# A minibinder for a NifU C-terminal domain-containing protein

The binder covered a surface made of strands, loops and one face of a helix on an actinomycete NIF system FeS cluster assembly NifU C-terminal domain-containing protein. The starting design, 72 residues long, lay against it with its third helix. All structures and binding outcomes described here were computed, not measured.

Target sequence: MPVVPTHPVTTPDPDVLRWVVPDGLLPFTGEVAQAPAMLQSLIDDGTLGSVRVDGGAVLTLLGPGRSWRQEGARVRSALVDALGAPDSWEGGETAHAAGPDDALEAAARQIADGSLGSFVNSHGGSLAVRSVRDGVVEISMEGACDDCPAAEITMHARFEHLLRRRCPWLVEVRRVDE

Starting binder: NDFSEEQFEEFFEIFYELFMENFPEEYTRDEILEIFEELWDLFRREGMTEQEFYQELELETVIIKAESMRQQ

This is the structural model for those sequences.
Amino acid sequence: MPVVPTHPVTTPDPDVLRWVVPDGLLPFTGEVAQAPAMLQSLIDDGTLGSVRVDGGAVLTLLGPGRSWRQEGARVRSALVDALGAPDSWEGGETAHAAGPDDALEAAARQIADGSLGSFVNSHGGSLAVRSVRDGVVEISMEGACDDCPAAEITMHARFEHLLRRRCPWLVEVRRVDE
Amino acid sequence: NDFSEEQFEEFFEIFYELFMENFPEEYTRDEILEIFEELWDLFRREGMTEQEFYQELELETVIIKAESMRQQ
């Protein structure tokens, strides 16, 4: 009986489905090297080409010649079973431990890609998240805002305010564009 | 096993919302209803629980979307 809620959404690649999962459930972000048995068997037999964990989702790539019409139900069943054993998942060499920095990074990127980022873009600039480590978020504001120092201070403060509302453990937002 | 008209309407509204989220302005309500009715008939024949049927509605919606994208 499944106990972990999940639902699929499409991605720009028709061979990849994004399965929304509870935030923080899986212990890492990155490619999956070992999954619980039902899901692993679909990787091993070529039903899936890869499985990846990301921020609040699992991404499943179909193997060559497969379709979601034929495989979708099996993949969902295997995934639901696997999500019941979140500590049994093992990441590959490029995976890193999931934790508060992963949640902080996801929130920071949503803010940068949202209305605040659009506002900065409309003024000839760009707002980007450069790194997240130990509660410190480093951002850059690149572009033609050099003659608007008050605007940069305001955008930095607003970004930090929005991020702290979502992530109260935020230590600091730091600008790194020199 | 008796499925009421109220359950039909409740699940159709759920499916409609899912479909519009994935296909804004691509399908008429009548077209969505036709797709739903096939799924509803399957639900009744297979003896699915409401939770199982909800999961099938979600999966069917994204399968249709992925197939649509592949036909490019």
């Amino acid at each position: 009986m499944p106990v972990v809620p999940t639902h699929p959404v499409t991605t720009p690649d028709p061979d990849v489905l994004r399965w929304v999962v509870p935030d923080g459930l899986l212990p890492f972000t990155g490619e999956v090297a070992q999954a619980p048995a039902m899901l692993q068997s679909l990787i091993d037999d070529g039903t899936l080409g890869s499985v990846r964990v990301d921020g609040g989702a699992v991404l499943t790539l179909l193997g060559p010649g497969r379709s979601w019409r034929q495989e979708g139900a099996r993949v969902r069943s295997a995934l639901v079973d696997a999500l019941g054993a979140p500590d049994s998942w093992e990441g590959g060499e490029t995976a890193h431990a999931a934790g508060p920095d992963d949640a902080l990074e996801a929130a920071a990127r949503q803010i940068a890609d949202g209305s605040l980022g659009s506002f900065v873009n409309s003024h000839g600039g760009s707002l980007a998240v450069r790194s997240v480590r130990d509660g410190v978020v480093e951002i850059s504001m690149e572009g033609a805002c050099d003659d608007c120092p008050a605007a940069e201070i305001t955008m930095h403060a607003r970004f930090e305010h929005l991020l702290r509302r979502r992530c109260p453990w935020l230590v600091e937002v730091r600008r790194v564009d020199e | 096993n008796d499925f009421s008209e109220e359950q039909f309407e409740e699940f159709f509204e759920i499916f409609y919302e899912l479909f519009m989220e994935n296909f804004p302005e691509e399908y008429t309500r009548d077209e969505i209803l036709e797709i739903f009715e096939e799924l509803w008939d399957l639900f009744r024949r297979e003896g699915m629980t409401e939770q199982e049927f909800y999961q099938e509605l979600e999966l069917e919606t994204v399968i249709i979307k992925a197939e649509s994208m592949r036909q490019q």

Each round altered the parent sequence, meaning the best design up to that point.

## Round 1: aspartate in place of Glu56

This swap was predicted to be harmless. On the binder's third helix, the shorter acid still formed a salt bridge with target Arg76, so either length appeared to serve. The parent sequence kept glutamate.

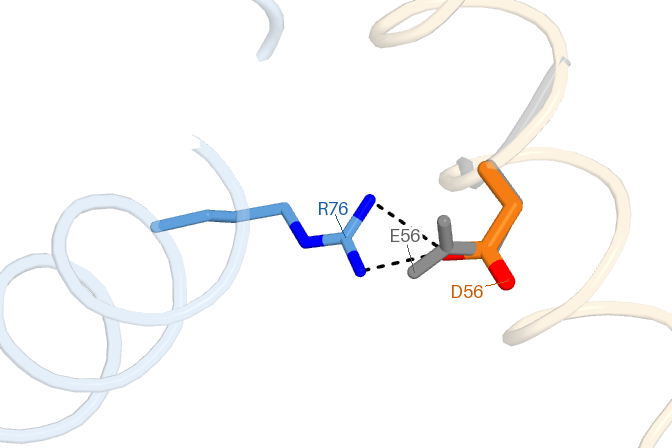
Aspartate in place of Glu56 beside Arg76, with the old side chain gray, the new one orange and target residues blue. In every panel, a dashed line is a polar contact in that particular model; the text follows the consensus of the predictions, so the two can differ.

## Round 2: serine in place of Gln55

Serine was predicted to strengthen binding. Glutamine had held target Arg76 through a backbone hydrogen bond, which serine kept while adding another hydrogen bond to the same residue. Its small hydroxyl side chain probably suited the close approach to the arginine. Ser55 entered the parent sequence.

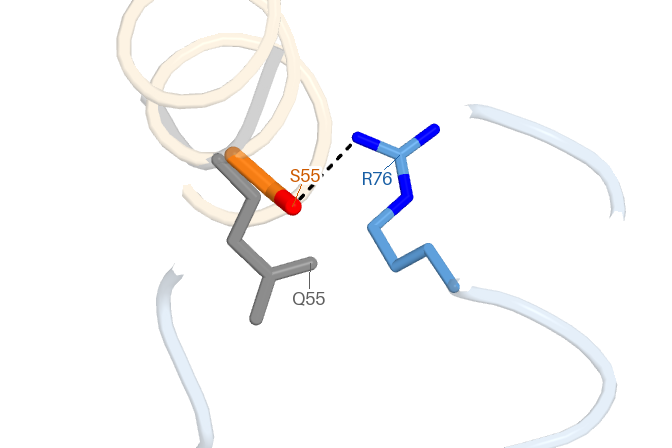
Serine in place of Gln55, with target Arg76.

## Round 3: phenylalanine in place of Arg70

The modelled interface deteriorated. Near the end of the third helix, arginine had formed a salt bridge with target Asp15. Phenylalanine rested against target Pro14 instead, and binder Ala66 lost its contact with that proline. A nonpolar ring apparently could not make up for leaving the acid without its partner, and the swap was dropped.

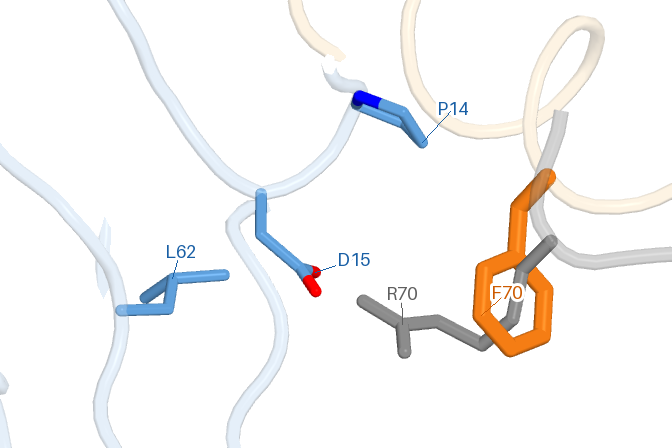
Phenylalanine in place of Arg70, with target Pro14, Asp15 and Leu62.

## Round 4: glutamine in place of Ser55, valine in place of Leu59, methionine in place of Val62, glutamine in place of Ile63

Together these swaps were predicted to impair binding severely, and no reliable bound arrangement emerged. In the parent sequence, Leu59 had covered target Gly72 and Ala73, Val62 had met Pro8, Val9, Thr10 and Leu17, and Ile63 had lain against Trp68 and Arg69. Reshaping this largely nonpolar core while giving up the Ser55 hydroxyl may have spoiled the fit, but no single swap could be blamed. None was kept.

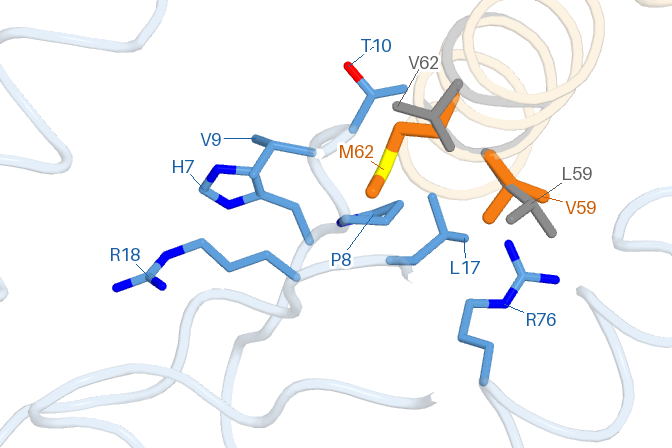
Methionine in place of Val62 and valine in place of Leu59, overlaid on the earlier pose near target Pro8, Thr10, Leu17 and Arg76.

## Round 5: tyrosine in place of Arg70

Predicted binding was essentially unchanged. Tyrosine lay against target Pro14 and Asp15 and replaced the salt bridge with a hydrogen bond to Asp15. The contrast with phenylalanine suggested that this acid needed a polar partner, though not necessarily a charged one. Arg70 stayed.

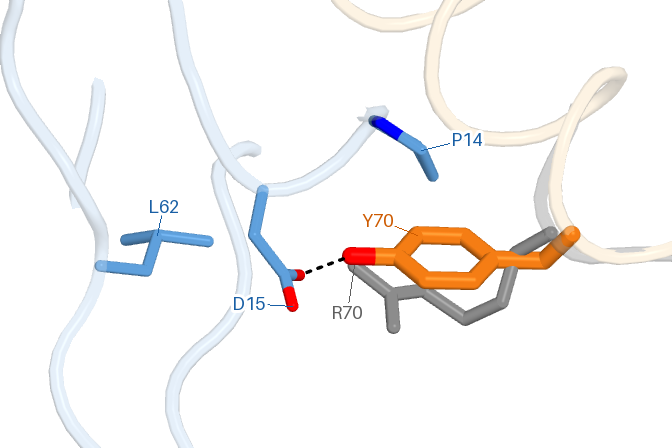
Tyrosine in place of Arg70, with target Pro14, Asp15 and Leu62.

## Round 6: leucine in place of Met69

Leucine was predicted to be harmless. Methionine had nestled against Pro12 and Pro14 in the target's loop, whereas leucine only grazed Thr11 and Pro14. Binder Arg70 gained a contact with Pro14, perhaps offsetting the loss. Met69 was retained.

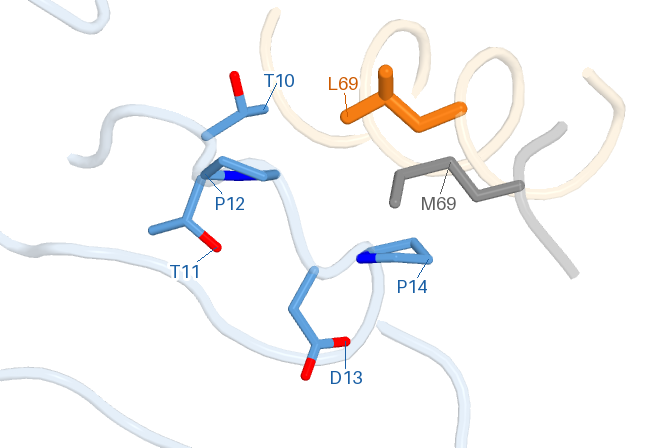
Leucine in place of Met69, along the target stretch from Thr10 to Pro14.

## Round 7: lysine in place of Glu21

With lysine on the binder's first helix, the modelled interface improved. Glutamate had touched target Ser115, while lysine lay against Asp113 and hydrogen-bonded to its backbone. Binder Arg70 also picked up target Pro14. A positive side chain plausibly suited the neighborhood of an aspartate better than a negative one. Lys21 was carried forward.

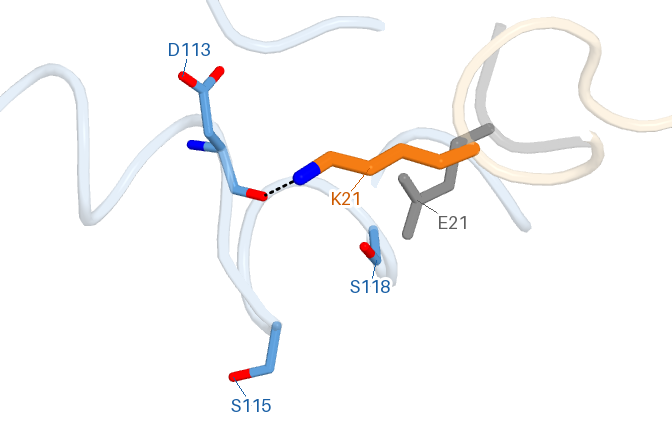
Lysine in place of Glu21, with target Asp113, Ser115 and Ser118.

## Round 8: phenylalanine in place of Glu56 and Leu59, aspartate in place of Glu60, glutamate in place of Ala66

This set was predicted to weaken binding greatly, leaving no dependable pose. It removed the acid paired with target Arg76 and shortened the one paired with Arg69. It also put a bulky ring where leucine had met target Gly72 and Ala73, and a charge where alanine had met Pro14. Lost pairing and crowding were both plausible causes, and the set was discarded.

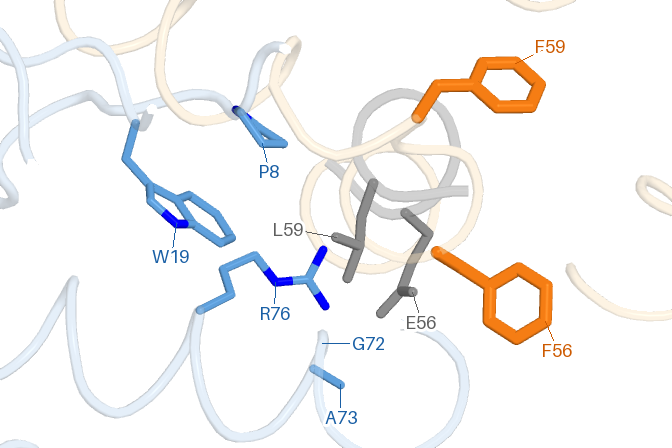
Phenylalanine in place of Leu59 and Glu56, overlaid on the earlier pose near target Gly72, Ala73 and Arg76.

## Round 9: asparagine in place of Met20

The modelled interface held steady. Neither side chain at this first-helix position made lasting contact with the target. Neighboring Lys21 gained a contact with target Asn121 without evident benefit, and Met20 remained.

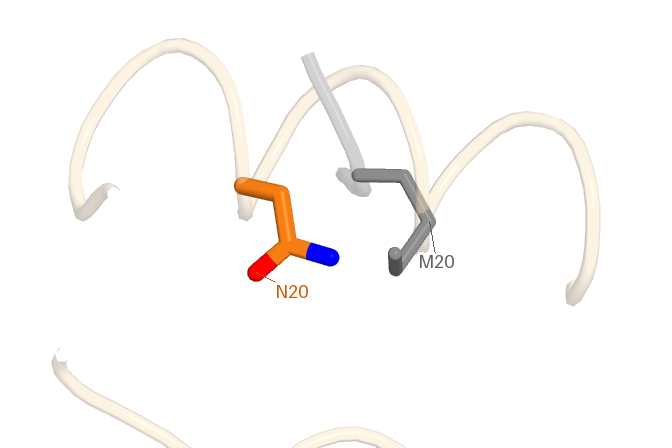
Asparagine in place of Met20, with no target residue near enough to draw.

## Round 10: leucine in place of Lys21

Leucine was predicted to diminish binding. It lost lysine's hydrogen bond and packing at target Asp113 and found no stable replacement. As with the original glutamate, the result suggested that this spot preferred a long, positive hydrogen-bond donor. The parent sequence kept Lys21.

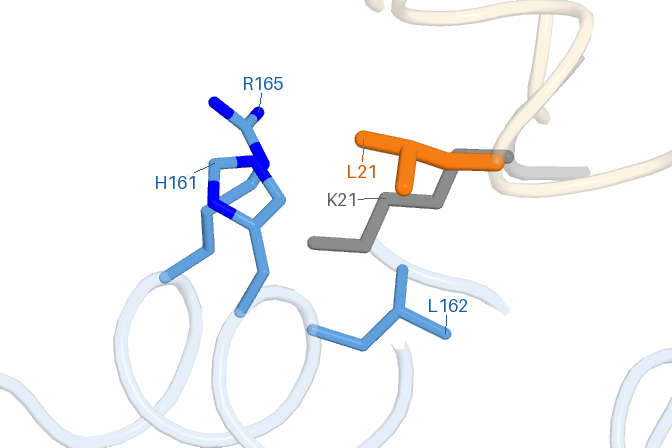
Leucine in place of Lys21, with target His161, Leu162 and Arg165.

## Round 11: leucine in place of Glu56, arginine in place of Glu60, histidine in place of Lys65, asparagine in place of Arg70

The modelled interface deteriorated sharply. Salt bridges to target Arg76, Arg69 and Asp15 disappeared, and the new Arg60 brought a like charge close to target Arg69. His65 preserved the contact with target Thr10, but Ser55 lost its backbone hydrogen bond, and the packing of Leu59 and Val62 shifted. Disrupted charge pairing was the likeliest explanation, although the swaps were not separated. None went forward.

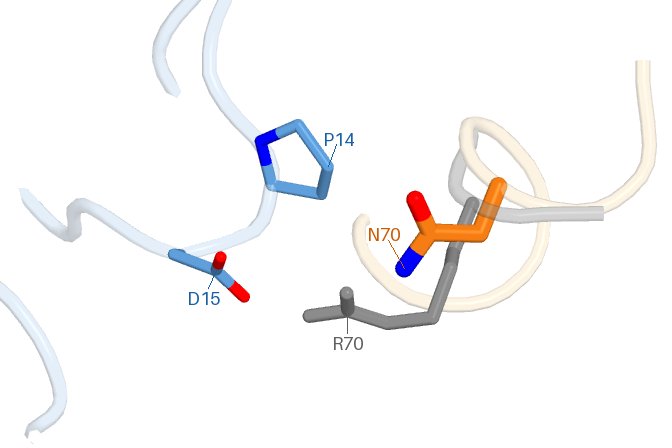
Asparagine in place of Arg70, with target Pro14 and Asp15.

## Round 12: aspartate in place of Glu25, glutamine in place of Ser55 and Ala66, serine in place of Lys65

The combination was predicted to be very harmful. Where alanine had touched target Pro14, Gln66 reached Thr10, Leu17 and Trp68 and hydrogen-bonded to the backbone of Thr11, Asp13 and Val16. However, Gln55 kept only the backbone bond to target Arg76, Ser65 scarcely reached Thr10, and binder Glu67 lost its salt bridge with Arg69. Asp25, in a binder loop, gave up a faint contact with target Gly124.

The larger residue at 66 may have displaced the helix, though its effect was not isolated. Extra contacts did not guarantee a better design, and the parent sequence stood.

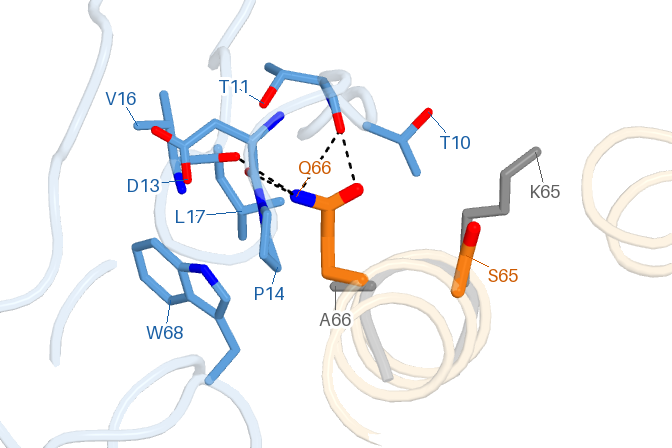
Glutamine in place of Ala66 and serine in place of Lys65, with target Thr10, Thr11, Asp13, Val16, Leu17 and Trp68.

## Round 13: glutamine in place of Glu58

This swap left predicted binding about level. Glutamate had only brushed His7 and Pro8 on the target's strand. Glutamine settled against His7, while binder Arg70 lost its contact with target Pro14. The charge at 58 seemed to matter little, and the swap was not adopted here.

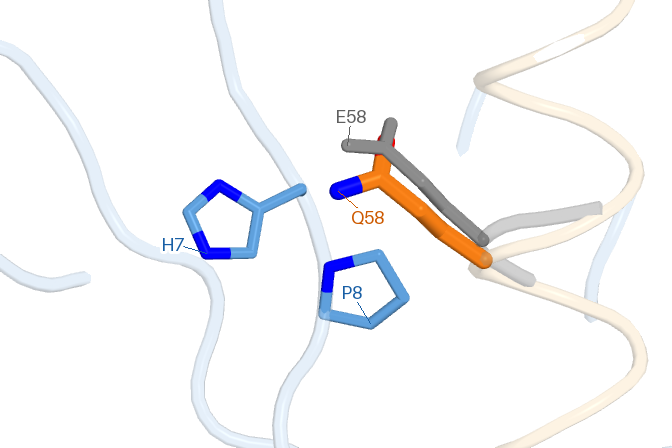
Glutamine in place of Glu58, with target His7 and Pro8.

## Round 14: methionine in place of Phe23, aspartate in place of Glu56, glutamine in place of Glu58, lysine in place of Arg70

These swaps together were predicted to boost binding. Asp56 kept the salt bridge with target Arg76, Gln58 lay against His7, and Lys70 preserved both the Asp15 salt bridge and the Pro14 contact. Loop position 23 had no consistent target contact before or after. Asp56 and Gln58 had each been neutral alone, and the contacts did not explain the gain. All four entered the parent sequence.

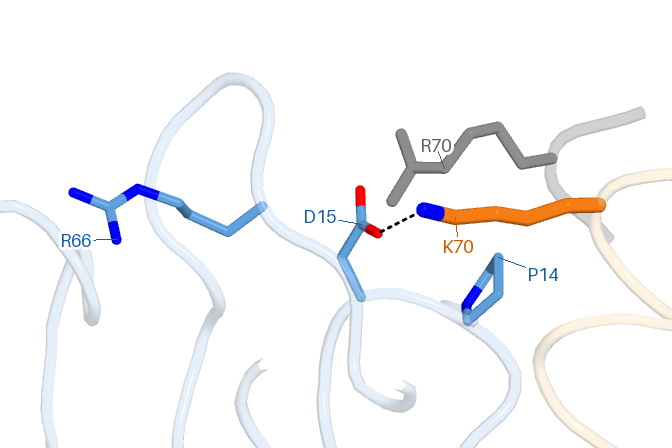
Lysine in place of Arg70, with target Pro14, Asp15 and Arg66.

## Round 15: alanine in place of Val62

Alanine was predicted to be harmless. It retained target Pro8 but gave up valine's contacts with Val9, Thr10 and Leu17. The contacts did not reveal why that loss cost so little. Val62 was kept.

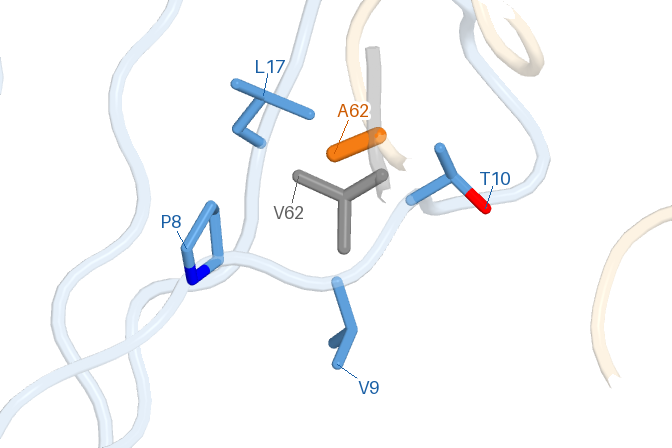
Alanine in place of Val62, with target Pro8, Val9, Thr10 and Leu17.

## Round 16: aspartate in place of Glu17

No appreciable change in binding was predicted. Neither acid at this first-helix position engaged the target steadily, so shortening it probably had little to disturb. Glu17 stayed.

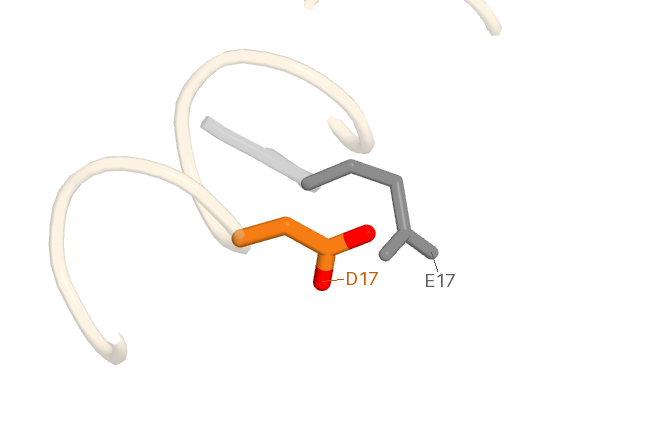
Aspartate in place of Glu17, with no target residue near enough to draw.

## The final design

The best design came from round 14 and differed from the start by Lys21, Met23, Ser55, Asp56, Gln58 and Lys70. It was predicted to improve binding greatly over the starting design, and its interface was modelled with confidence.

Final binder: NDFSEEQFEEFFEIFYELFMKNMPEEYTRDEILEIFEELWDLFRREGMTEQEFYSDLQLETVIIKAESMKQQ

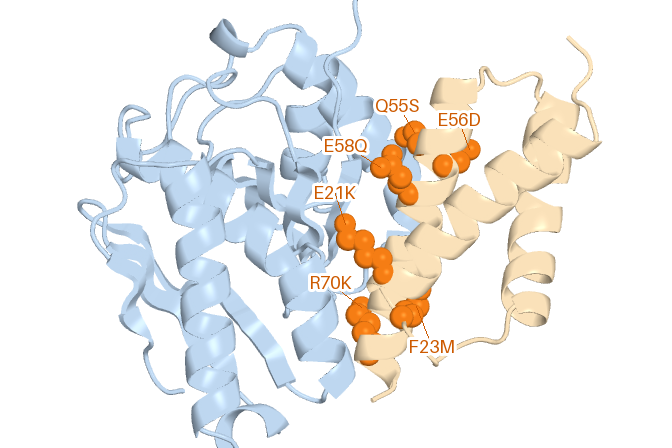
The final complex, with the target pale blue, the binder pale orange and side chains that differ from the start as orange spheres.

## What the target wanted from a binder

The predictions favored a third helix with a compact nonpolar center: Leu59 over target Gly72 and Ala73, Ile63 against Trp68 and Arg69, Ala66 beside Pro14, and valine or alanine at 62 facing Pro8. Around it they favored complementary polar groups. Target Arg76 took serine at 55 and either acid at 56, and target Arg69 paired with glutamates at 60 and 67. Target Asp15 accepted arginine, lysine or tyrosine at 70. On the first helix, lysine at 21 was preferred near target Asp113. Binder positions 17, 20, 58 and 69 tolerated the swaps tried singly.

The predictions argued against phenylalanine at 70 and leucine at 21. On the weaker evidence of combined swaps, they also argued against removing the acids facing the target's arginines, placing a positive charge at 60, enlarging 59 or 66, or reshaping several core positions at once.